The target is a bacterial cupin type-2 domain-containing protein: MVERTGVSDKGEVFKRLQEEGYTNLYVWSDFPGTYYDWHTHPFNEVRWVLEGEITIGTEREVVTLRAGDRLDVPAGTRHWAKVGKDGVIYVCGSKV

The starting design is an 87-residue minibinder: QKKLKAETKITQLSPNKARLIIVIRDEKGKVVLEAEVTIYADGYVEGINDTFEVKEVEELEKLMEEALKEAMDVMGVDSSKLRFSFQ

Predicted starting complex, target first:
């Protein structure tokens, strides 16, 4: 589920995700146009974009995230990702 | 099946901080993943992917996780709870 939070400050994002019980929080950057082919993860994961843009496609929908946007990806969801023309910086985390 | 090989360079920057440079190649020597990561003793990670197209994401995630655990071992820190995934 996509949430358009309007929050893109790294400290505030970490605080909110920690309060929700996410662990393994990290910051990741991808160069413009990076493509991650179809895959799954065994944990519930979150993406919260700090800068730039990334498009994530599942079997049911395609959504584009920009700064302040959040996507929760349930465990076992097949998806791909394509980074926008200006790259992306985002926070990732997982929980059981 | 495909045999991927990881080459890593780990530099300890301080007691609680290390830098990992990783290049993964397929059997033909083609680079299939290139990344630079800073990992901290508390398990916090900041990284950048230099690879345009990442296929076999799950296999590459396993190799990346192994490399990150190695970097934590260099710092003398327990790596047993580390998890890593792309995107």
């Amino acid at each position: 589920m996509v949430e358009r939070t309007g929050v893109s400050d790294k400290g505030e994002v970490f605080k909110r995700l920690q309060e929700e019980g996410y662990t393994n929080l990290y910051v990741w950057s991808d160069f413009p146009g990076t493509y991650y082919d179809w895959h799954t993860h065994p944990f519930n994961e979150v993406r919260w974009v700090l800068e730039g843009e990334i498009t994530i496609g599942t079997e049911r929908e395609v959504v584009t995230l920009r700064a302040g946007d959040r996507l929760d990806v349930p465990a076992g969801t097949r998806h791909w990702a394509k980074v926008g023309k200006d790259g992306v910086i985002y926070v990732c985390g997982s929980k059981v | 099946q495909k045999k991927l090989k990881a080459e890593t360079k780990i530099t300890q920057l301080s007691p609680n901080k290390a830098r990992l440079i990783i290049v993964i190649r397929d059997e033909k020597g083609k680079v299939v993943l290139e990344a630079e990561v800073t990992i901290y003793a508390d398990g916090y990670v900041e990284g950048i992917n230099d690879t345009f197209e990442v296929k076999e994401v799950e296999e590459l995630e396993k190799l990346m996780e192994e490399a990150l655990k190695e970097a934590m071992d260099v710092m003398g820190v327990d790596s047993s709870k580390l998890r890593f995934s792309f995107q």

The site centres on an exposed target strand running from Y26 to D30. The binder's fourth strand pairs with it through backbone hydrogen bonds, and several binder side chains gather around target W28. The binder's next loop follows target Y35 to D37, its helix meets target H39 to H41, and its C-terminal tail reaches toward target R47 and A81. All structures and outcomes here come from computation, with no assay behind them.

The first step is E58L/R83V, which, per the model, probably does not alter affinity. Binder E58 gives up its hydrogen bonds to target T40, a residue the leucine only grazes. Valine at binder position 83 loses the arginine's hydrogen bonds but rests against target F43 and S94. These polar contacts appear dispensable, at least in this combination. The starting design remains the current lead.

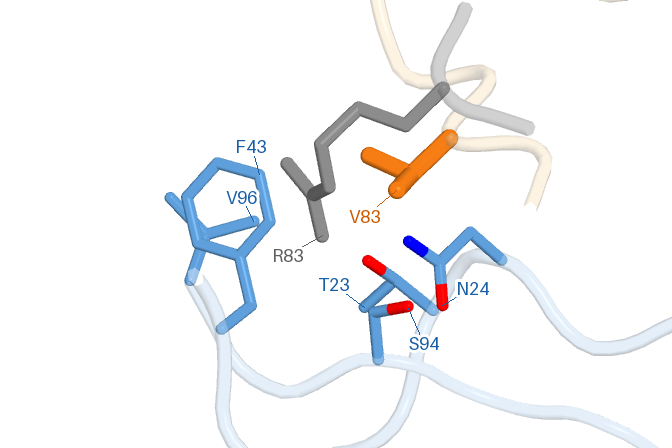
R83V beside target N24, F43 and S94, with the old side chain in gray, the new one in orange and target residues in blue. The close-ups each come from a single predicted structure, whose polar contacts are dashed; the text goes by what most predictions agree on, which may be fewer bonds.

After V45L, the binder is predicted to bind tighter. On the binder's fourth strand, leucine keeps valine's packing against target Y26 and its backbone bond to target V27, while binder M64 gains a contact with target W28. The extra carbon may help the nonpolar side chains settle together, though the contacts at position 45 do not themselves explain the gain. V45L is carried forward.

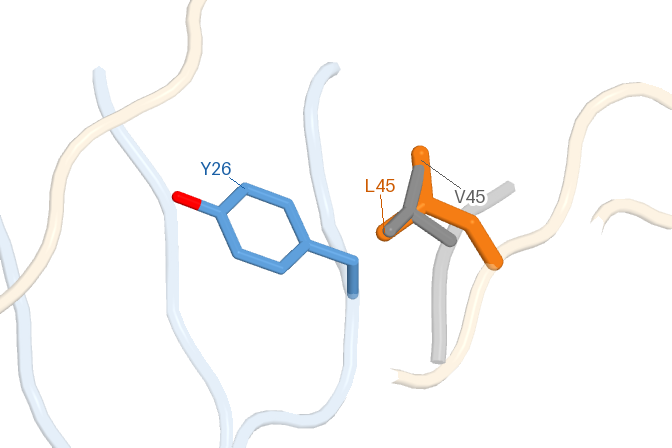
V45L beside target Y26.

With F86Y, the predicted interface is likely worse than that of the current lead. Either ring in the binder's tail lies against target W28 and Y36, and the variant even adds a backbone hydrogen bond to target H41. No lost contact accounts for the result. One possibility is that the added hydroxyl is costly to accommodate among these aromatic rings.

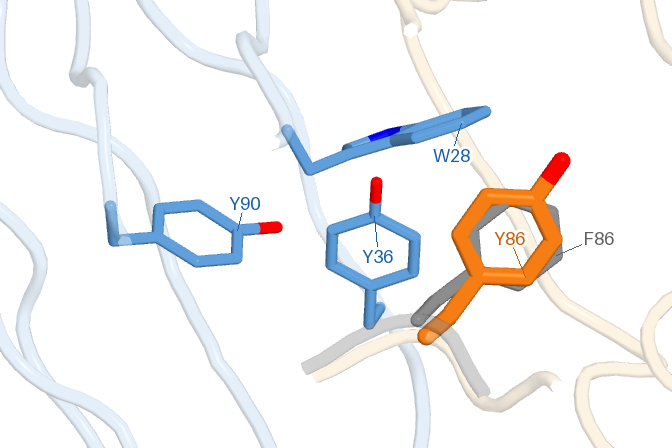
F86Y among target W28, Y36 and Y90.

The F52M/E61R change is computed to be neutral for binding. Methionine in the binder's loop reproduces both the phenylalanine's contact with target G33 and its backbone bond to target Y35. On the binder's helix, E61 only brushes target H39 to H41 in the current lead, and arginine finds no lasting partner. Little is exchanged, and neither substitution is kept.

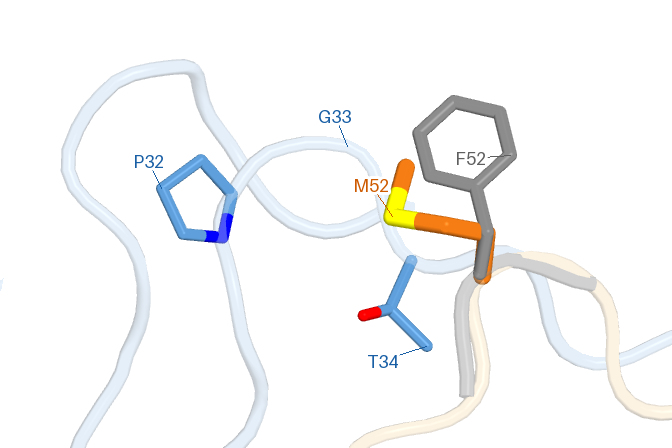
F52M beside target P32, G33 and T34.

Consider next E58H/E61L, which is predicted to hurt binding severely. Binder H58 retains the glutamate's packing against target H39 and hydrogen bonds to target T40, while binder L61 makes no stable contact. The losses lie farther away, including binder I48 against target F31 and binder M64 against target W28. This suggests that altering the helix shifts the wider interface, but neither substitution can be blamed alone.

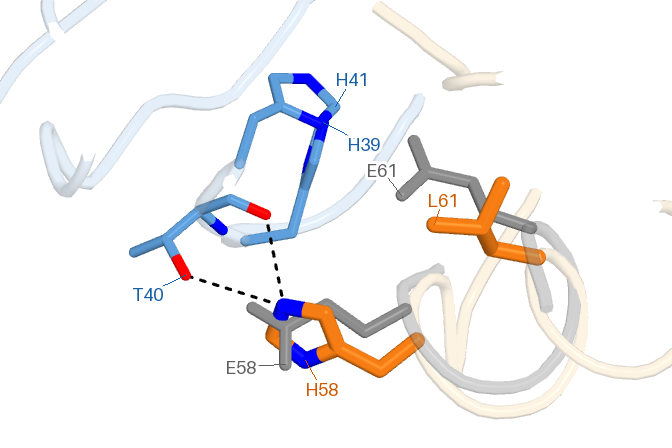
E58H/E61L facing target H39, T40 and H41.

Per the model, K55Y probably leaves affinity unchanged. The binder's loop lysine scarcely reaches target D37, whereas tyrosine lies against both target Y35 and D37. An aromatic ring offers a broader surface, but added contact need not mean added stability, and the current lead keeps its lysine.

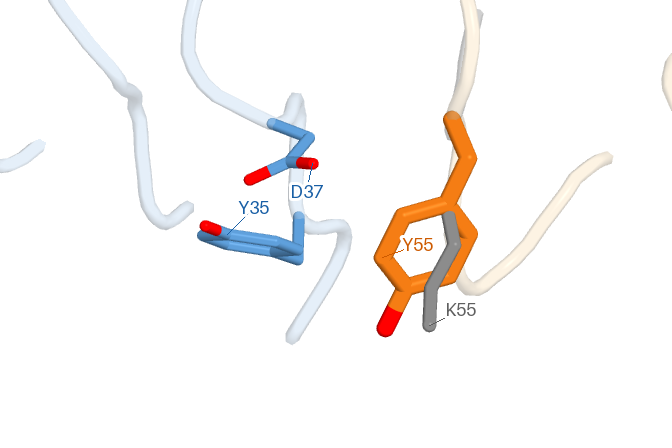
K55Y beside target Y35 and D37.

After F52H, the binder is expected to bind as before. The smaller, more polar histidine lets go of target G33 but preserves the backbone bond to target Y35, and binder T51 picks up a backbone bond to target T34. The inference is that binder position 52 works mainly through its main chain. The substitution is not retained.

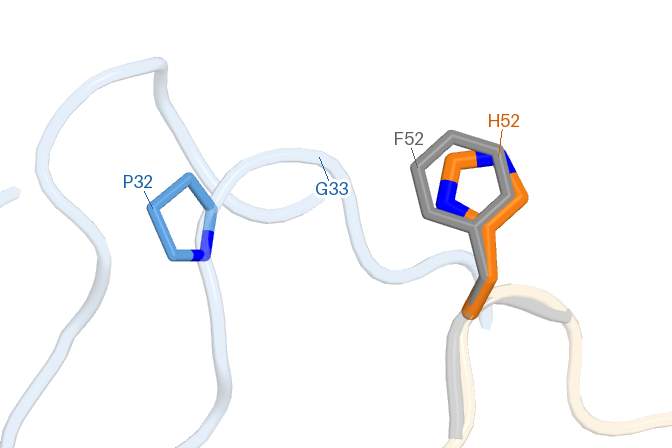
F52H beside target P32 and G33.

For K81R, the modelled interface is likely on a par with that of the current lead. Both positive side chains sit at the fringe, lysine skimming target N24 and arginine skimming target T23 as well. Binder R83 loses its hydrogen bonds to target S94 at no evident cost, another sign that they contribute little. Binder K81 stays.

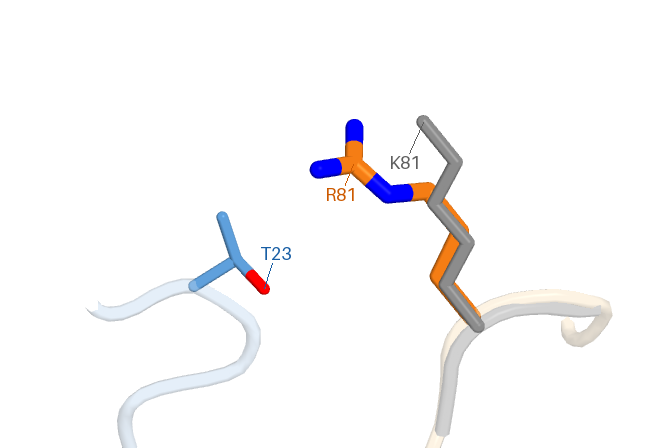
K81R near target T23.

The I48L/R83E change is predicted to weaken binding greatly. In the current lead, binder I48 covers target S29 and F31, and binder R83 engages target N24, F43 and S94. The variant cannot be placed reliably on the target, so its contacts cannot be interpreted. Losing a strand-favoring, beta-branched residue and reversing a charge are both plausible causes, and this step does not separate them.

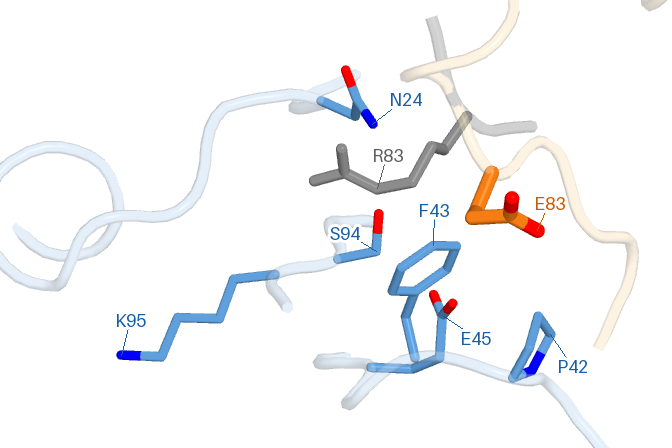
R83E with target N24, F43, E45 and S94.

Now take F52R/K81S, which makes no appreciable difference to predicted binding. Binder R52 leans on target F31 in place of G33 and still makes the backbone bond to target Y35. Binder S81, like the lysine, hardly meets target N24. Side chains of quite different chemistry thus appear acceptable at position 52, and the current lead stands.

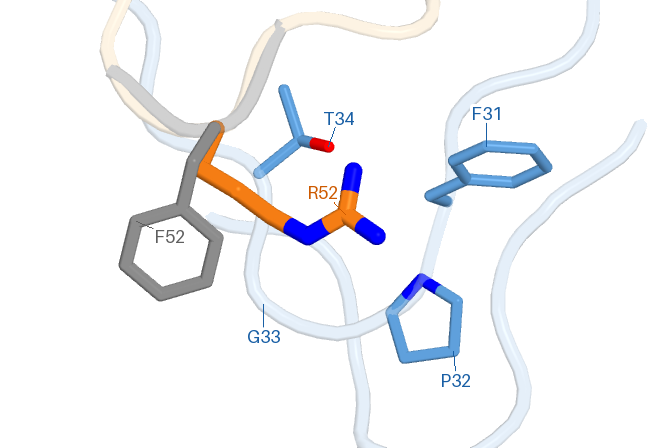
F52R beside target F31, P32, G33 and T34.

Per the model, K81Y/R83I probably lowers affinity by a wide margin. The pair replaces two flexible, charged binder residues near target N24 with bulky, more hydrophobic ones, and no dependable binding arrangement emerges. Contacts therefore cannot explain the drop. Because valine is tolerated at position 83 alongside E58L, loss of the arginine is not a sufficient explanation either; the larger isoleucine, the tyrosine or their combination may be responsible.

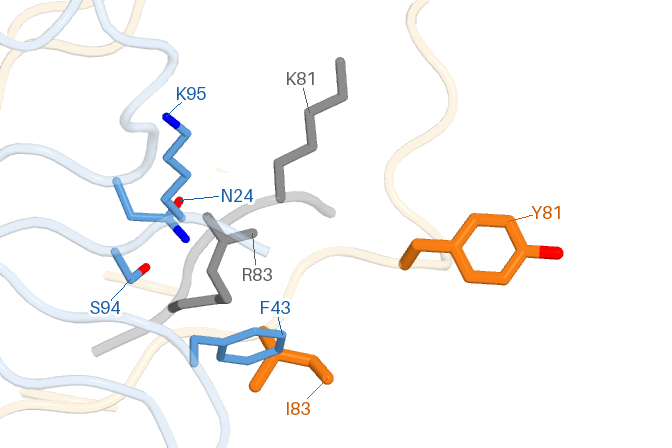
K81Y/R83I with target N24, F43, S94 and K95.

After I48T/V57I, the binder is expected to bind more loosely. On the binder's helix, I57 touches the same target residues as valine: Y36, D37 and H39. On its strand, T48 loses target F31 and makes only glancing contact with target W28 and S29. The smaller, polar threonine is the more visible change and suggests a need for nonpolar cover here, although a cost from V57I cannot be excluded.

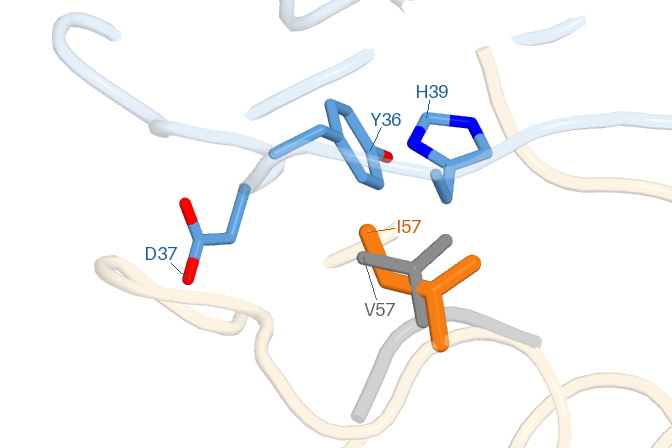
V57I against target Y36, D37 and H39.

With G47I/I48S, the computed interface is likely far worse than that of the current lead. Binder I47 keeps the backbone bonds to target V27 and S29 and adds packing against target Y26 and W28, but binder A35 and V37 lose their hold on that tryptophan. Binder S48 leaves target F31 and barely reaches S29. The pair seems to add bulk where there is no room and remove it where it is useful.

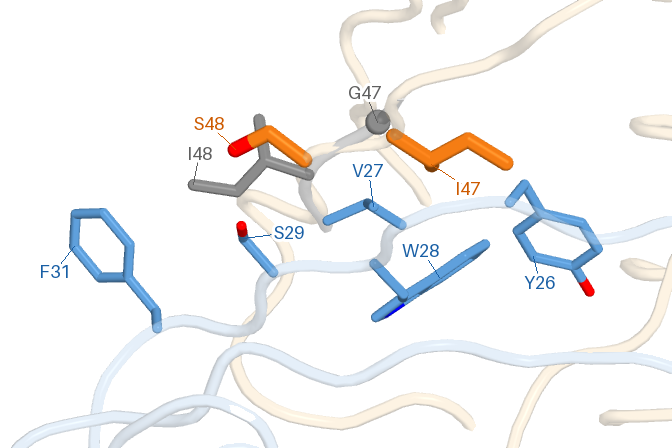
G47I/I48S along target Y26 to S29 and F31.

The G47S change is predicted to hurt binding sharply. Serine presses against target W28, and the backbone bond to target V27 disappears. Binder A35 also parts from target W28, and binder I48 from target S29 and F31. This single substitution isolates position 47: even a small side chain appears to pry the paired strands apart, whereas glycine lets them approach closely. The current lead keeps G47.

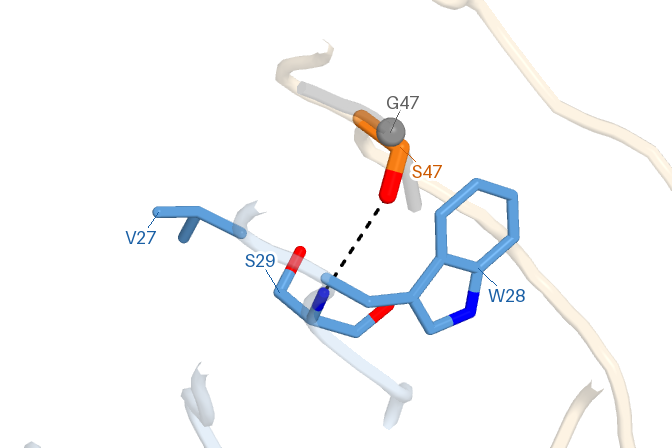
G47S beside target V27, W28 and S29.

Turn to F52P/Q87N, which is predicted to help binding. Binder P52 drops the contact with target G33 but keeps the backbone bond to target Y35; proline can still accept such a bond, and it may stiffen the loop. At the binder's C terminus, the shorter N87 remains among target Y36, R47, I54, A81 and Y90. It loses contact with target I56 and H41 and trades a side-chain hydrogen bond to target R47 for one to Y90. Either substitution could supply the gain, and both join V45L in the current lead.

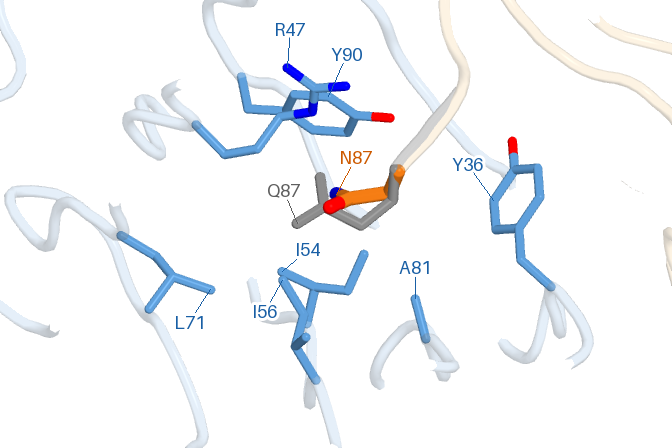
Q87N among target Y36, R47, I54, I56, A81 and Y90.

Per the model, D50V/E61K probably has no net effect on affinity. Binder V50 rests against target F31, as the aspartate does. Binder E61, which hydrogen-bonds to target H41 in the current lead, becomes a lysine that just grazes target P42. A new backbone bond from binder N49 to target F31 may offset this and small packing losses elsewhere. The pair is set aside.

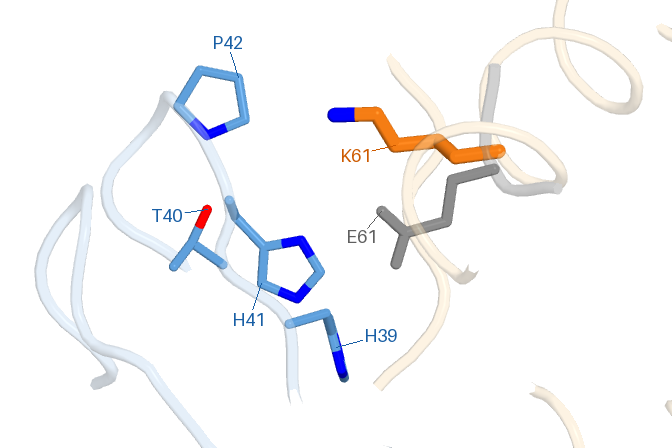
E61K near target H39, T40, H41 and P42.

After D50K/F86L, the binder is predicted to bind tighter. Binder K50 stays against target F31, and binder L86 keeps the packing against target W28 and Y36 while adding a backbone bond to target H41. Binder N49 gains a backbone bond to target F31, and binder S85 a hydrogen bond to target Y26. The bonds to H41 and F31 also appear in steps that bring no improvement, so they are unlikely to be the whole reason. Leucine may fit better between the rings, or lysine may suit the neighborhood of target D30 better than aspartate does. Both substitutions are carried forward.

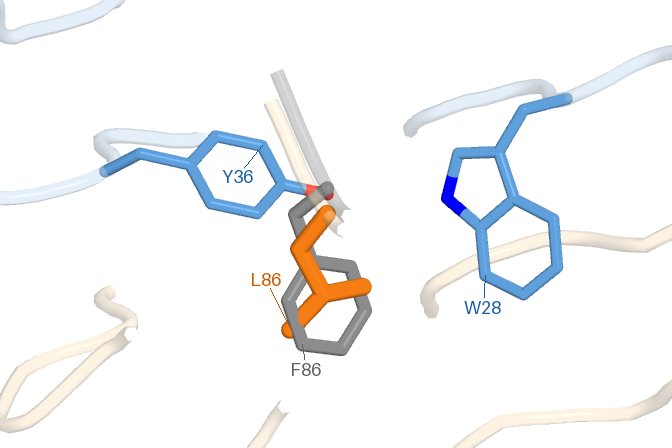
F86L against target W28 and Y36.

The best design carries V45L/D50K/F52P/F86L/Q87N. Its interface is modelled with confidence, and it is predicted to bind far better than the starting design.

Its sequence is: QKKLKAETKITQLSPNKARLIIVIRDEKGKVVLEAEVTIYADGYLEGINKTPEVKEVEELEKLMEEALKEAMDVMGVDSSKLRFSLN

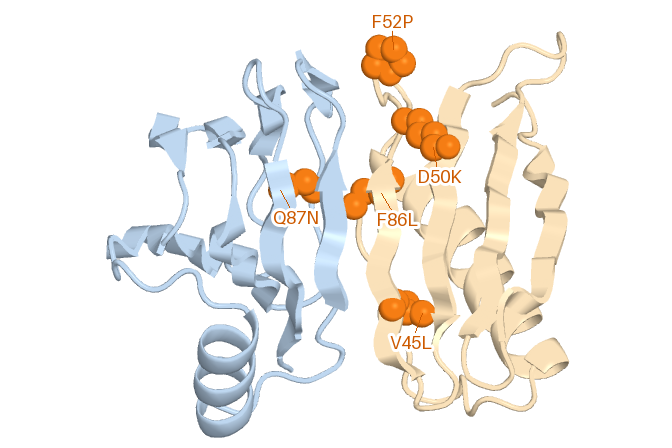
The whole final complex, with the target in pale blue, the binder in pale orange and the side chains that differ from the start as orange spheres.

For this target, the predictions favor a binder that pairs closely with the backbone at target V27 and S29 and surrounds target W28, here with binder A35, V37, N49, M64, F84 and L86. On the binder's pairing strand, they prefer leucine to valine at 45 and strongly prefer glycine at 47. They also point to isoleucine at 48, although its replacements are tested only in pairs. In the binder's loop, positions 52 and 54 supply backbone bonds to target Y35, and 52 accepts varied side chains. The favored combinations are proline at 52 with a short amide at 87, and lysine at 50 with an aliphatic leucine at 86.

The predictions argue against adding a side chain at binder position 47, shrinking 48 to a polar residue or placing tyrosine at 86. Binder positions 58, 61, 81 and 83 each tolerate some substitutions, but each also figures in a large predicted loss, so their original charged residues are the safer choice.